# Shaping a minibinder against a DUF2147 protein

Our target today is a protein from Alphaproteobacteria that contains a DUF2147 domain. The site we are looking at is an exposed strand edge, together with the strands and loops around it, and we approach it with a minibinder of 71 residues. Every structure and effect I describe comes from a predictive model, so real binding may behave differently.

Here is the target: MLKTILTSAVLAGALIITSATMSFAGDATGDWVRPNGASKIRISPCGSSLCGKLIWLRDPRNDTKNPDAAKRDRPLLGVQIVQAMKPTDKDNQWKGKVYNAEDGKTYTGFIELTSTNALKLEGCVMGGLICKGETWKRVQ

And here is the starting binder: QEEEEEEEELEELEKIAAELEEIYEQLVENGDDDAEVRVELKNGDEFRFKGPDELRKAIRMLLEEARKRRQ

A model of the two together, with the target as the first chain:
Amino acid sequence: MLKTILTSAVLAGALIITSATMSFAGDATGDWVRPNGASKIRISPCGSSLCGKLIWLRDPRNDTKNPDAAKRDRPLLGVQIVQAMKPTDKDNQWKGKVYNAEDGKTYTGFIELTSTNALKLEGCVMGGLICKGETWKRVQ
Amino acid sequence: QEEEEEEEELEELEKIAAELEEIYEQLVENGDDDAEVRVELKNGDEFRFKGPDELRKAIRMLLEEARKRRQ
């Protein structure tokens, strides 16, 4: 009786845990600095997606180009510029929306890990056919 | 059918050139020398340009190709 109970409990627990899951979503999370050093974003999970907020600006300013007049006096710091990024069929790539505070427009957006410490962030027109982007570096 | 395909390709080139000109103006206005632009054509071909100088050359080439096809 003692022998059978101990053997069954240990083996079942160990096998289930070790066989499961390498989720890739965590690799894009973290803090990223723009190539010109002017801003940093923090990418983190938001539900089943990834989102990103401005966490630092070299030149703090307000969201003056926002199409919603009620939002134009808010600081850009804390604004969510990377929105609802979901995995695509391509490994290391997510698709969602990107808010560009310079023109107040929201674009179809992509983020892509080109290496562990390099994140390409793109905003697109024509349904993703023409994209403009930059490669951000991971903040250590 | 062939004329319709040729006109659709020409309209694609012209639309792409117009969008790239708008992007070029933004890059120059904002001083975004590190910007990378990628273009995917209908046939799946992809082109990449870094900075305003490469983009300007690409726009010029697209506009000249479109002008030749309308002759």

At the outset, the binder's first strand pairs with the target's edge: the backbones of binder Glu36, Arg38 and Glu40 hydrogen-bond to target Gly133, Cys131 and Leu129, respectively. The binder's first helix lies alongside, over target Met126, Ile130 and Lys132. We compare each variant with the best design so far, which I call the parent.

## Valine 37 to glutamine

We begin in the binder's first strand with valine 37 to glutamine, which is predicted to be severely damaging. In the parent, Val37 rests against target Lys132; the variant cannot be placed on the target with confidence. Valine favors strands and offers a compact, greasy surface, and the longer, polar glutamine probably serves neither purpose as well. We keep valine.

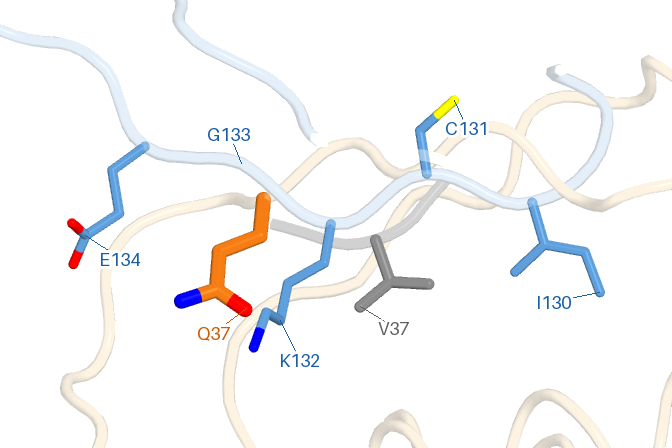
Valine 37 to glutamine, overlaid on the parent's pose near target Ile130 to Glu134, with the old side chain gray, the new one orange and target residues blue. Dashes in these pictures mark polar contacts in a single prediction; the text goes by what most predictions agree on, which may be fewer bonds.

## Alanine 35 to leucine

In the binder loop leading into that strand, alanine 35 to leucine is predicted to be strongly deleterious. Ala35 only grazes target Lys132, Gly133 and Glu134, yet with leucine no reliable pose emerges. My reading is that there is little room here, and a bulky side chain disturbs the approach of the strands.

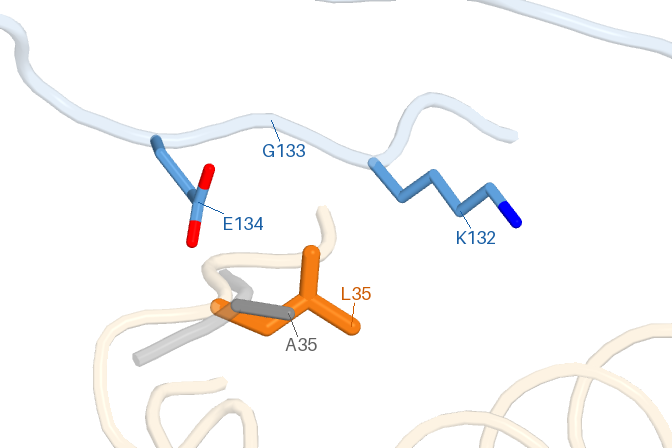
Alanine 35 to leucine, beside target Lys132, Gly133 and Glu134.

## Lysine 15 to tryptophan

Now take lysine 15 to tryptophan, in the first helix. The prediction is again very damaging. Lys15 lies against target Met126, and although an aromatic ring can be a good partner for methionine, the model finds no convincing complex. The rigid ring may fit less easily than lysine's flexible chain.

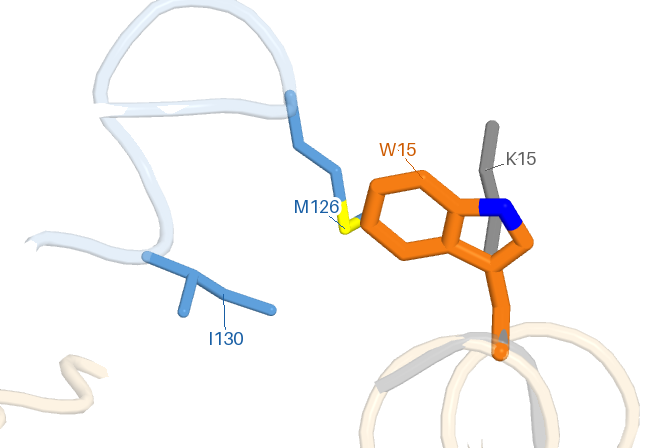
Lysine 15 to tryptophan, overlaid on the parent's pose near target Met126 and Ile130.

## Alanine 35 to glycine

What about alanine 35 to glycine? This swap is predicted to be highly deleterious. Alanine's light touch on target Lys132 through Glu134 gives way to an uncertain pose. Glycine cannot crowd anything, so I suspect it leaves the loop too flexible or removes a small but useful contact.

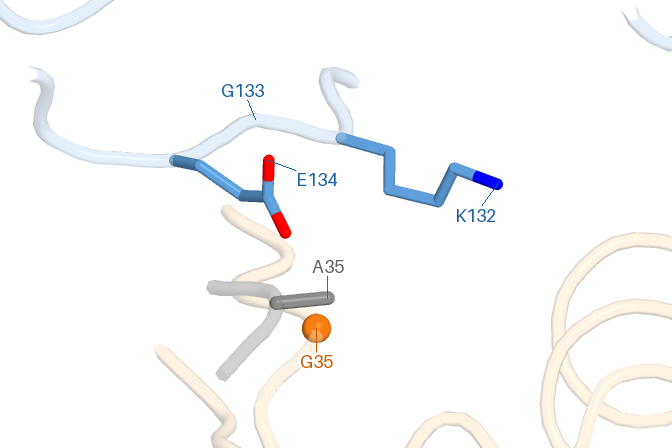
Alanine 35 to glycine, with target Lys132, Gly133 and Glu134.

## Arginine 38 to leucine

Back on the binder's strand, arginine 38 to leucine is predicted to do serious damage. Arg38 sits against target Glu122 and Cys131, forms a salt bridge with the former and pairs its backbone with the latter. With leucine, the placement becomes unreliable. Leucine has the same backbone groups but neither the charge nor the reach, which suggests that the salt bridge helps hold the pairing. The starting design remains our parent.

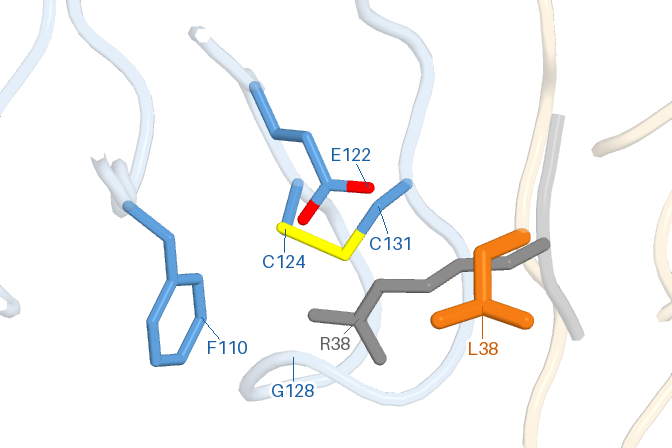
Arginine 38 to leucine, overlaid on the parent's pose among target Phe110, Glu122, Cys124, Gly128 and Cys131.

## Leucine 27 to methionine

Late in the first helix we have leucine 27 to methionine, and this is predicted to be beneficial. Leu27 hardly reaches target Lys132, whereas Met27 settles against it. Binder Ala35 and Asp32 also close in on that lysine, Asp32 with a salt bridge, while binder Gln26 loses its hydrogen bond to it.

Remember that a lysine is a hydrocarbon stem with a charged tip. The longer, unbranched methionine plausibly covers the stem while the aspartate satisfies the tip. This variant becomes the parent.

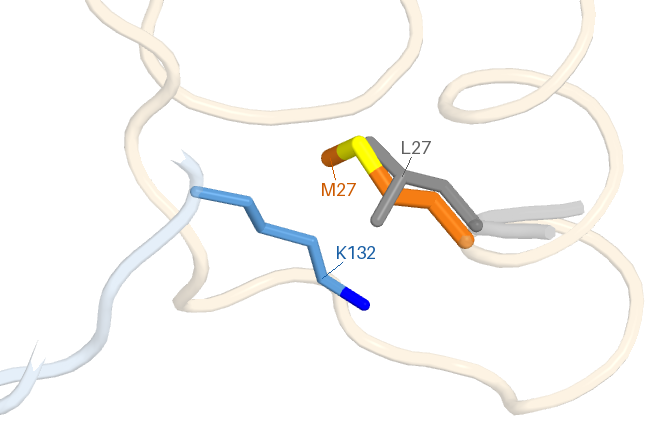
Leucine 27 to methionine, next to target Lys132.

## Lysine 15 to tryptophan, with Met27 present

On this new parent, lysine 15 to tryptophan is predicted to be strongly deleterious. Trp15 contacts target Met126, just as lysine does, but binder Leu20 loses its contact with target Ile130. Perhaps the ring nudges the helix out of its seat. Lysine stays.

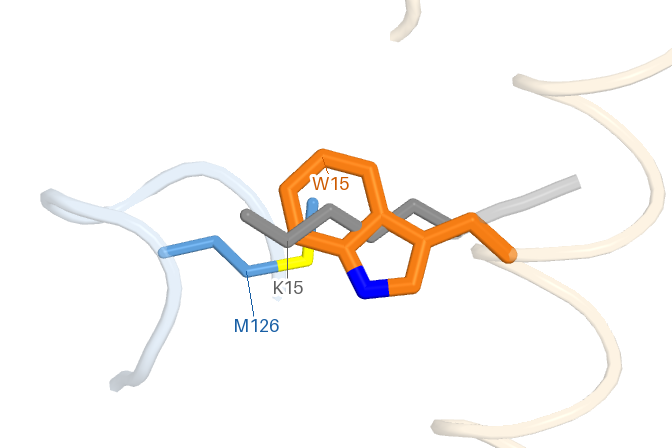
Lysine 15 to tryptophan, beside target Met126.

## Alanine 35 to arginine

For alanine 35 to arginine, the model predicts a severely damaging effect. In this parent Ala35 is tucked against target Lys132, and with arginine there is no trustworthy pose. As with leucine, size is a likely problem, and a positive charge beside the lysine may add to it.

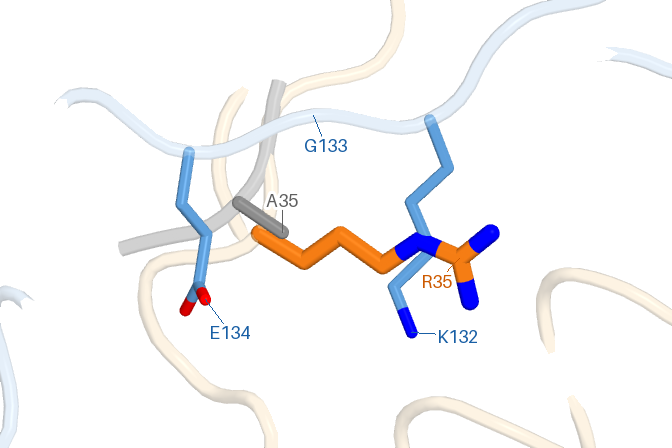
Alanine 35 to arginine, overlaid on the parent's pose near target Lys132, Gly133 and Glu134.

## Alanine 35 to serine

At the same position, alanine 35 to serine is predicted to be advantageous. Ser35 keeps the contact with target Lys132, and binder Asp34 now leans on target Glu134. Binder Asp32 gives up its close packing on Lys132 and its salt bridge with target Arg34, but also escapes the like charge of target Glu102.

Those trades don't single out a cause. Taken together, though, the swaps at 35 suggest that the loop needs a side chain, and a small one. We carry serine forward.

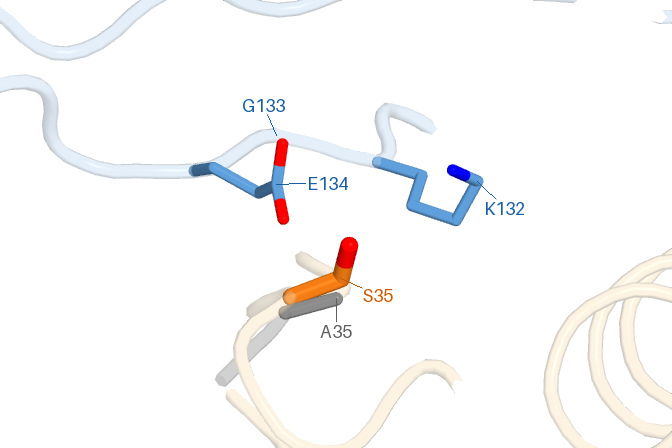
Alanine 35 to serine, with target Lys132, Gly133 and Glu134.

## Isoleucine 16 to valine, aspartate 34 to tyrosine, aspartate 45 to alanine and phenylalanine 47 to glycine

This variant combines isoleucine 16 to valine, aspartate 34 to tyrosine, aspartate 45 to alanine and phenylalanine 47 to glycine. Together they are predicted to be beneficial.

In the helix, Ile16 touches target Ile130, while Val16 touches target Met126 as well. In the loop, Asp34 lies against target Pro35 and Glu134, putting acid next to acid. Tyr34 keeps those contacts without the repulsion, and also reaches target Asn36 and hydrogen-bonds to it. Binder positions 45 and 47, in the second strand, make no lasting target contact before or after. Elsewhere, binder Glu19 gains target Val125, while binder Val39 and Glu40 lose their packing on target Ile130 and Leu129, respectively.

Tyrosine is an appealing explanation, but we cannot divide up the credit. All four swaps enter the parent.

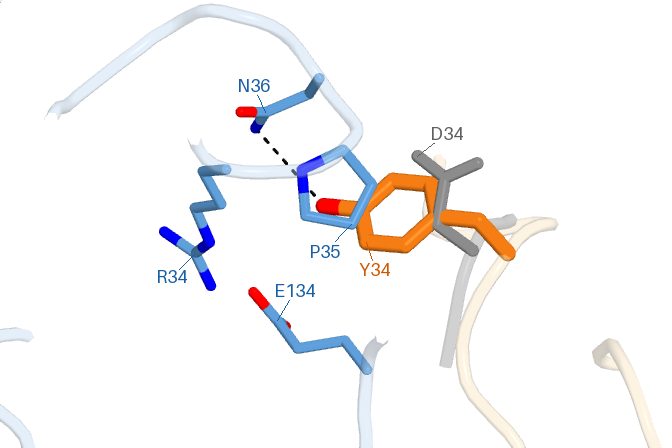
Aspartate 34 to tyrosine, among target Arg34, Pro35, Asn36 and Glu134.

## Isoleucine 23 to valine, aspartate 32 to glutamate, arginine 38 to tyrosine and glutamate 40 to serine

Next come isoleucine 23 to valine, aspartate 32 to glutamate, arginine 38 to tyrosine and glutamate 40 to serine, a combination predicted to be heavily damaging.

The binder shifts, and none of the new residues holds a stable target contact. Gone are Ile23's faint contacts with target Ile130 and Lys132, the salt bridges from Asp32 and Arg38, and the strand pairing at 38 and 40. Binder Val16 also leaves target Ile130, Tyr34 loses its hydrogen bond, and binder Glu36 loses a salt bridge with target Lys120. The earlier leucine swap makes the loss of Arg38 a suspect, but any of these changes could contribute. The parent stands.

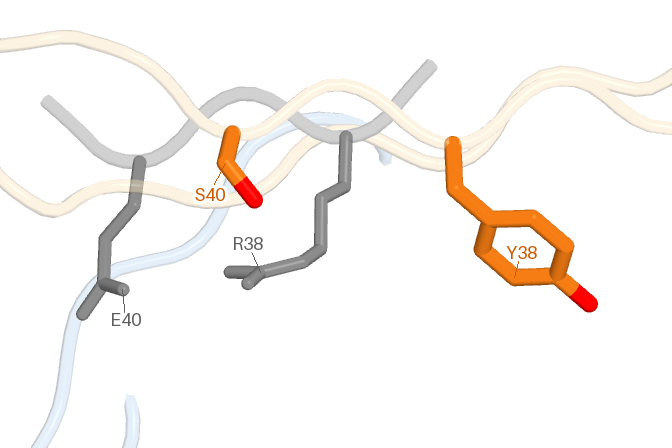
Arginine 38 to tyrosine and glutamate 40 to serine, with the parent overlaid on the variant's pose and no target residue near enough to draw.

## Arginine 48 to glycine

In the binder's second strand, arginine 48 to glycine is predicted to be highly deleterious. Arg48 sits near the like charge of target Lys120, and glycine makes no persistent contact. You might expect relief, so the contacts don't explain this result. Possibly glycine weakens the binder's own sheet here. We retain arginine.

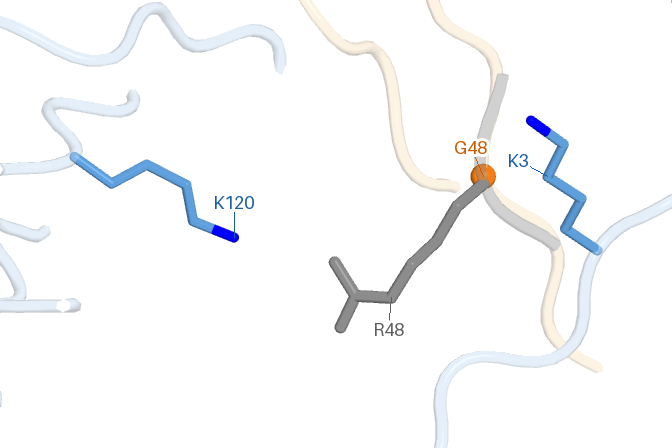
Arginine 48 to glycine, with target Lys3 and Lys120.

## Glutamate 40 to valine

Glutamate 40 to valine, in the first strand, is predicted to be tolerated, with no clear gain. Both residues make the same backbone hydrogen bond to target Leu129, which probably explains why the side chain matters so little. The parent is unchanged.

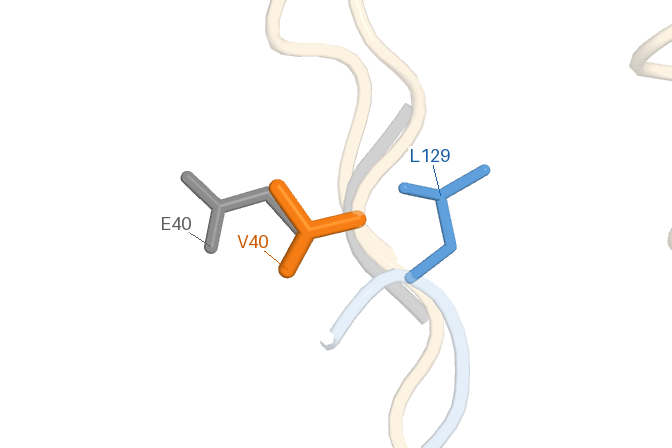
Glutamate 40 to valine, beside target Leu129.

## Glutamate 8 to alanine

Early in the first helix, the prediction for glutamate 8 to alanine is neutral. Neither residue engages the target consistently, and both are comfortable in a helix. We leave the glutamate in place.

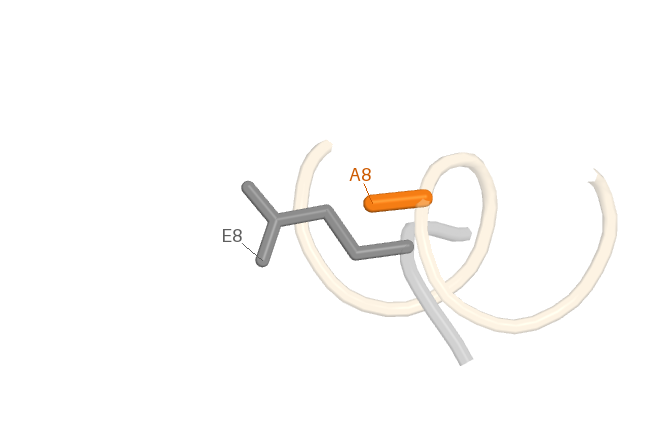
Glutamate 8 to alanine, with no target residue near enough to draw.

## Valine 16 to isoleucine, alanine 17 to leucine, glutamate 40 to arginine and arginine 69 to methionine

Consider valine 16 to isoleucine, alanine 17 to leucine, glutamate 40 to arginine and arginine 69 to methionine. As a set, they are predicted to be neutral.

Ile16 covers target Met126 and Ile130, as valine does. Arg40 keeps the backbone bond to target Leu129 and adds packing against it, while binder Glu19 loses target Val125. Positions 17 and 69, in the first and second helices, have no regular target contact either way. Small effects may cancel, and we adopt none of these swaps.

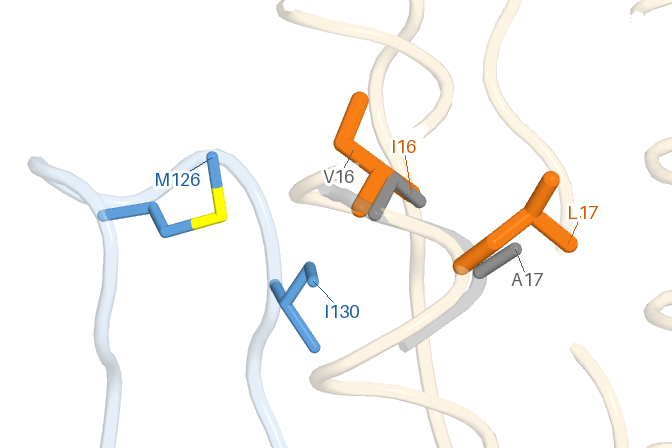
Valine 16 to isoleucine and alanine 17 to leucine, near target Met126 and Ile130.

## Asparagine 30 to lysine

At the end of the first helix, asparagine 30 to lysine is predicted to be tolerated, without improving on the parent. Asn30 just brushes target Glu102, and Lys30 forms a salt bridge with it. A peripheral charge pair may gain little over contact with water. Asparagine stays.

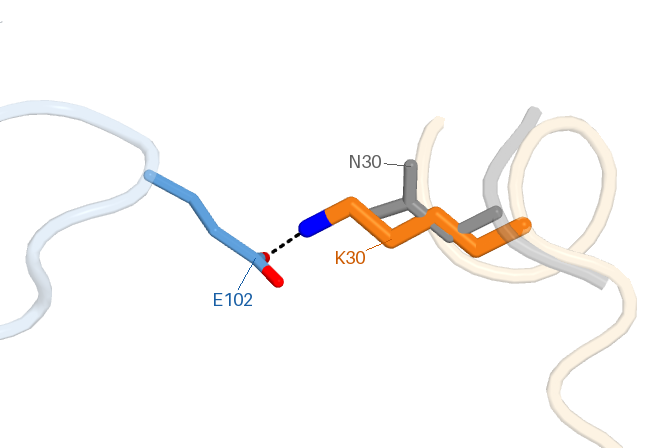
Asparagine 30 to lysine, next to target Glu102.

## The resulting design

Our best design therefore carries Val16, Met27, Tyr34, Ser35, Ala45 and Gly47. It is predicted to be far better than the start, with a confidently modelled interface.

Here is its sequence: QEEEEEEEELEELEKVAAELEEIYEQMVENGDDYSEVRVELKNGAEGRFKGPDELRKAIRMLLEEARKRRQ

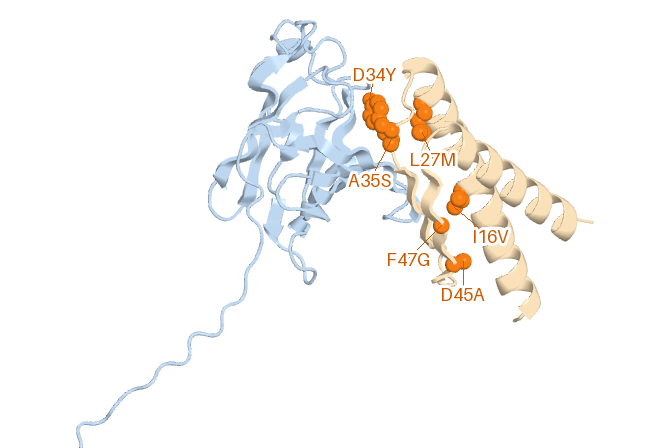
The whole final complex, with the target pale blue, the binder pale orange and side chains that differ from the start as orange spheres.

## What this target wants

The predictions favor a binder strand paired with target Leu129, Cys131 and Gly133. Along it, they favor valine at binder position 37 and arginine at 38, facing target Glu122. Binder Glu36 pairs with target Lys120, though it is never varied, and position 40 accepts quite different side chains.

In the favored design, the helix covers target Met126 and Ile130, with valine or isoleucine at 16 supported by Glu19 and Leu20. Target Lys132 is surrounded by a flexible, hydrophobic Met27, an acidic Asp32 and a small Ser35. Binder Tyr34 suits target Pro35 and Asn36, although its benefit is only seen alongside other swaps.

Finally, the predictions argue against tryptophan at 15, bulk or glycine at 35, glutamine at 37, giving up the arginine at 38, and glycine at 48.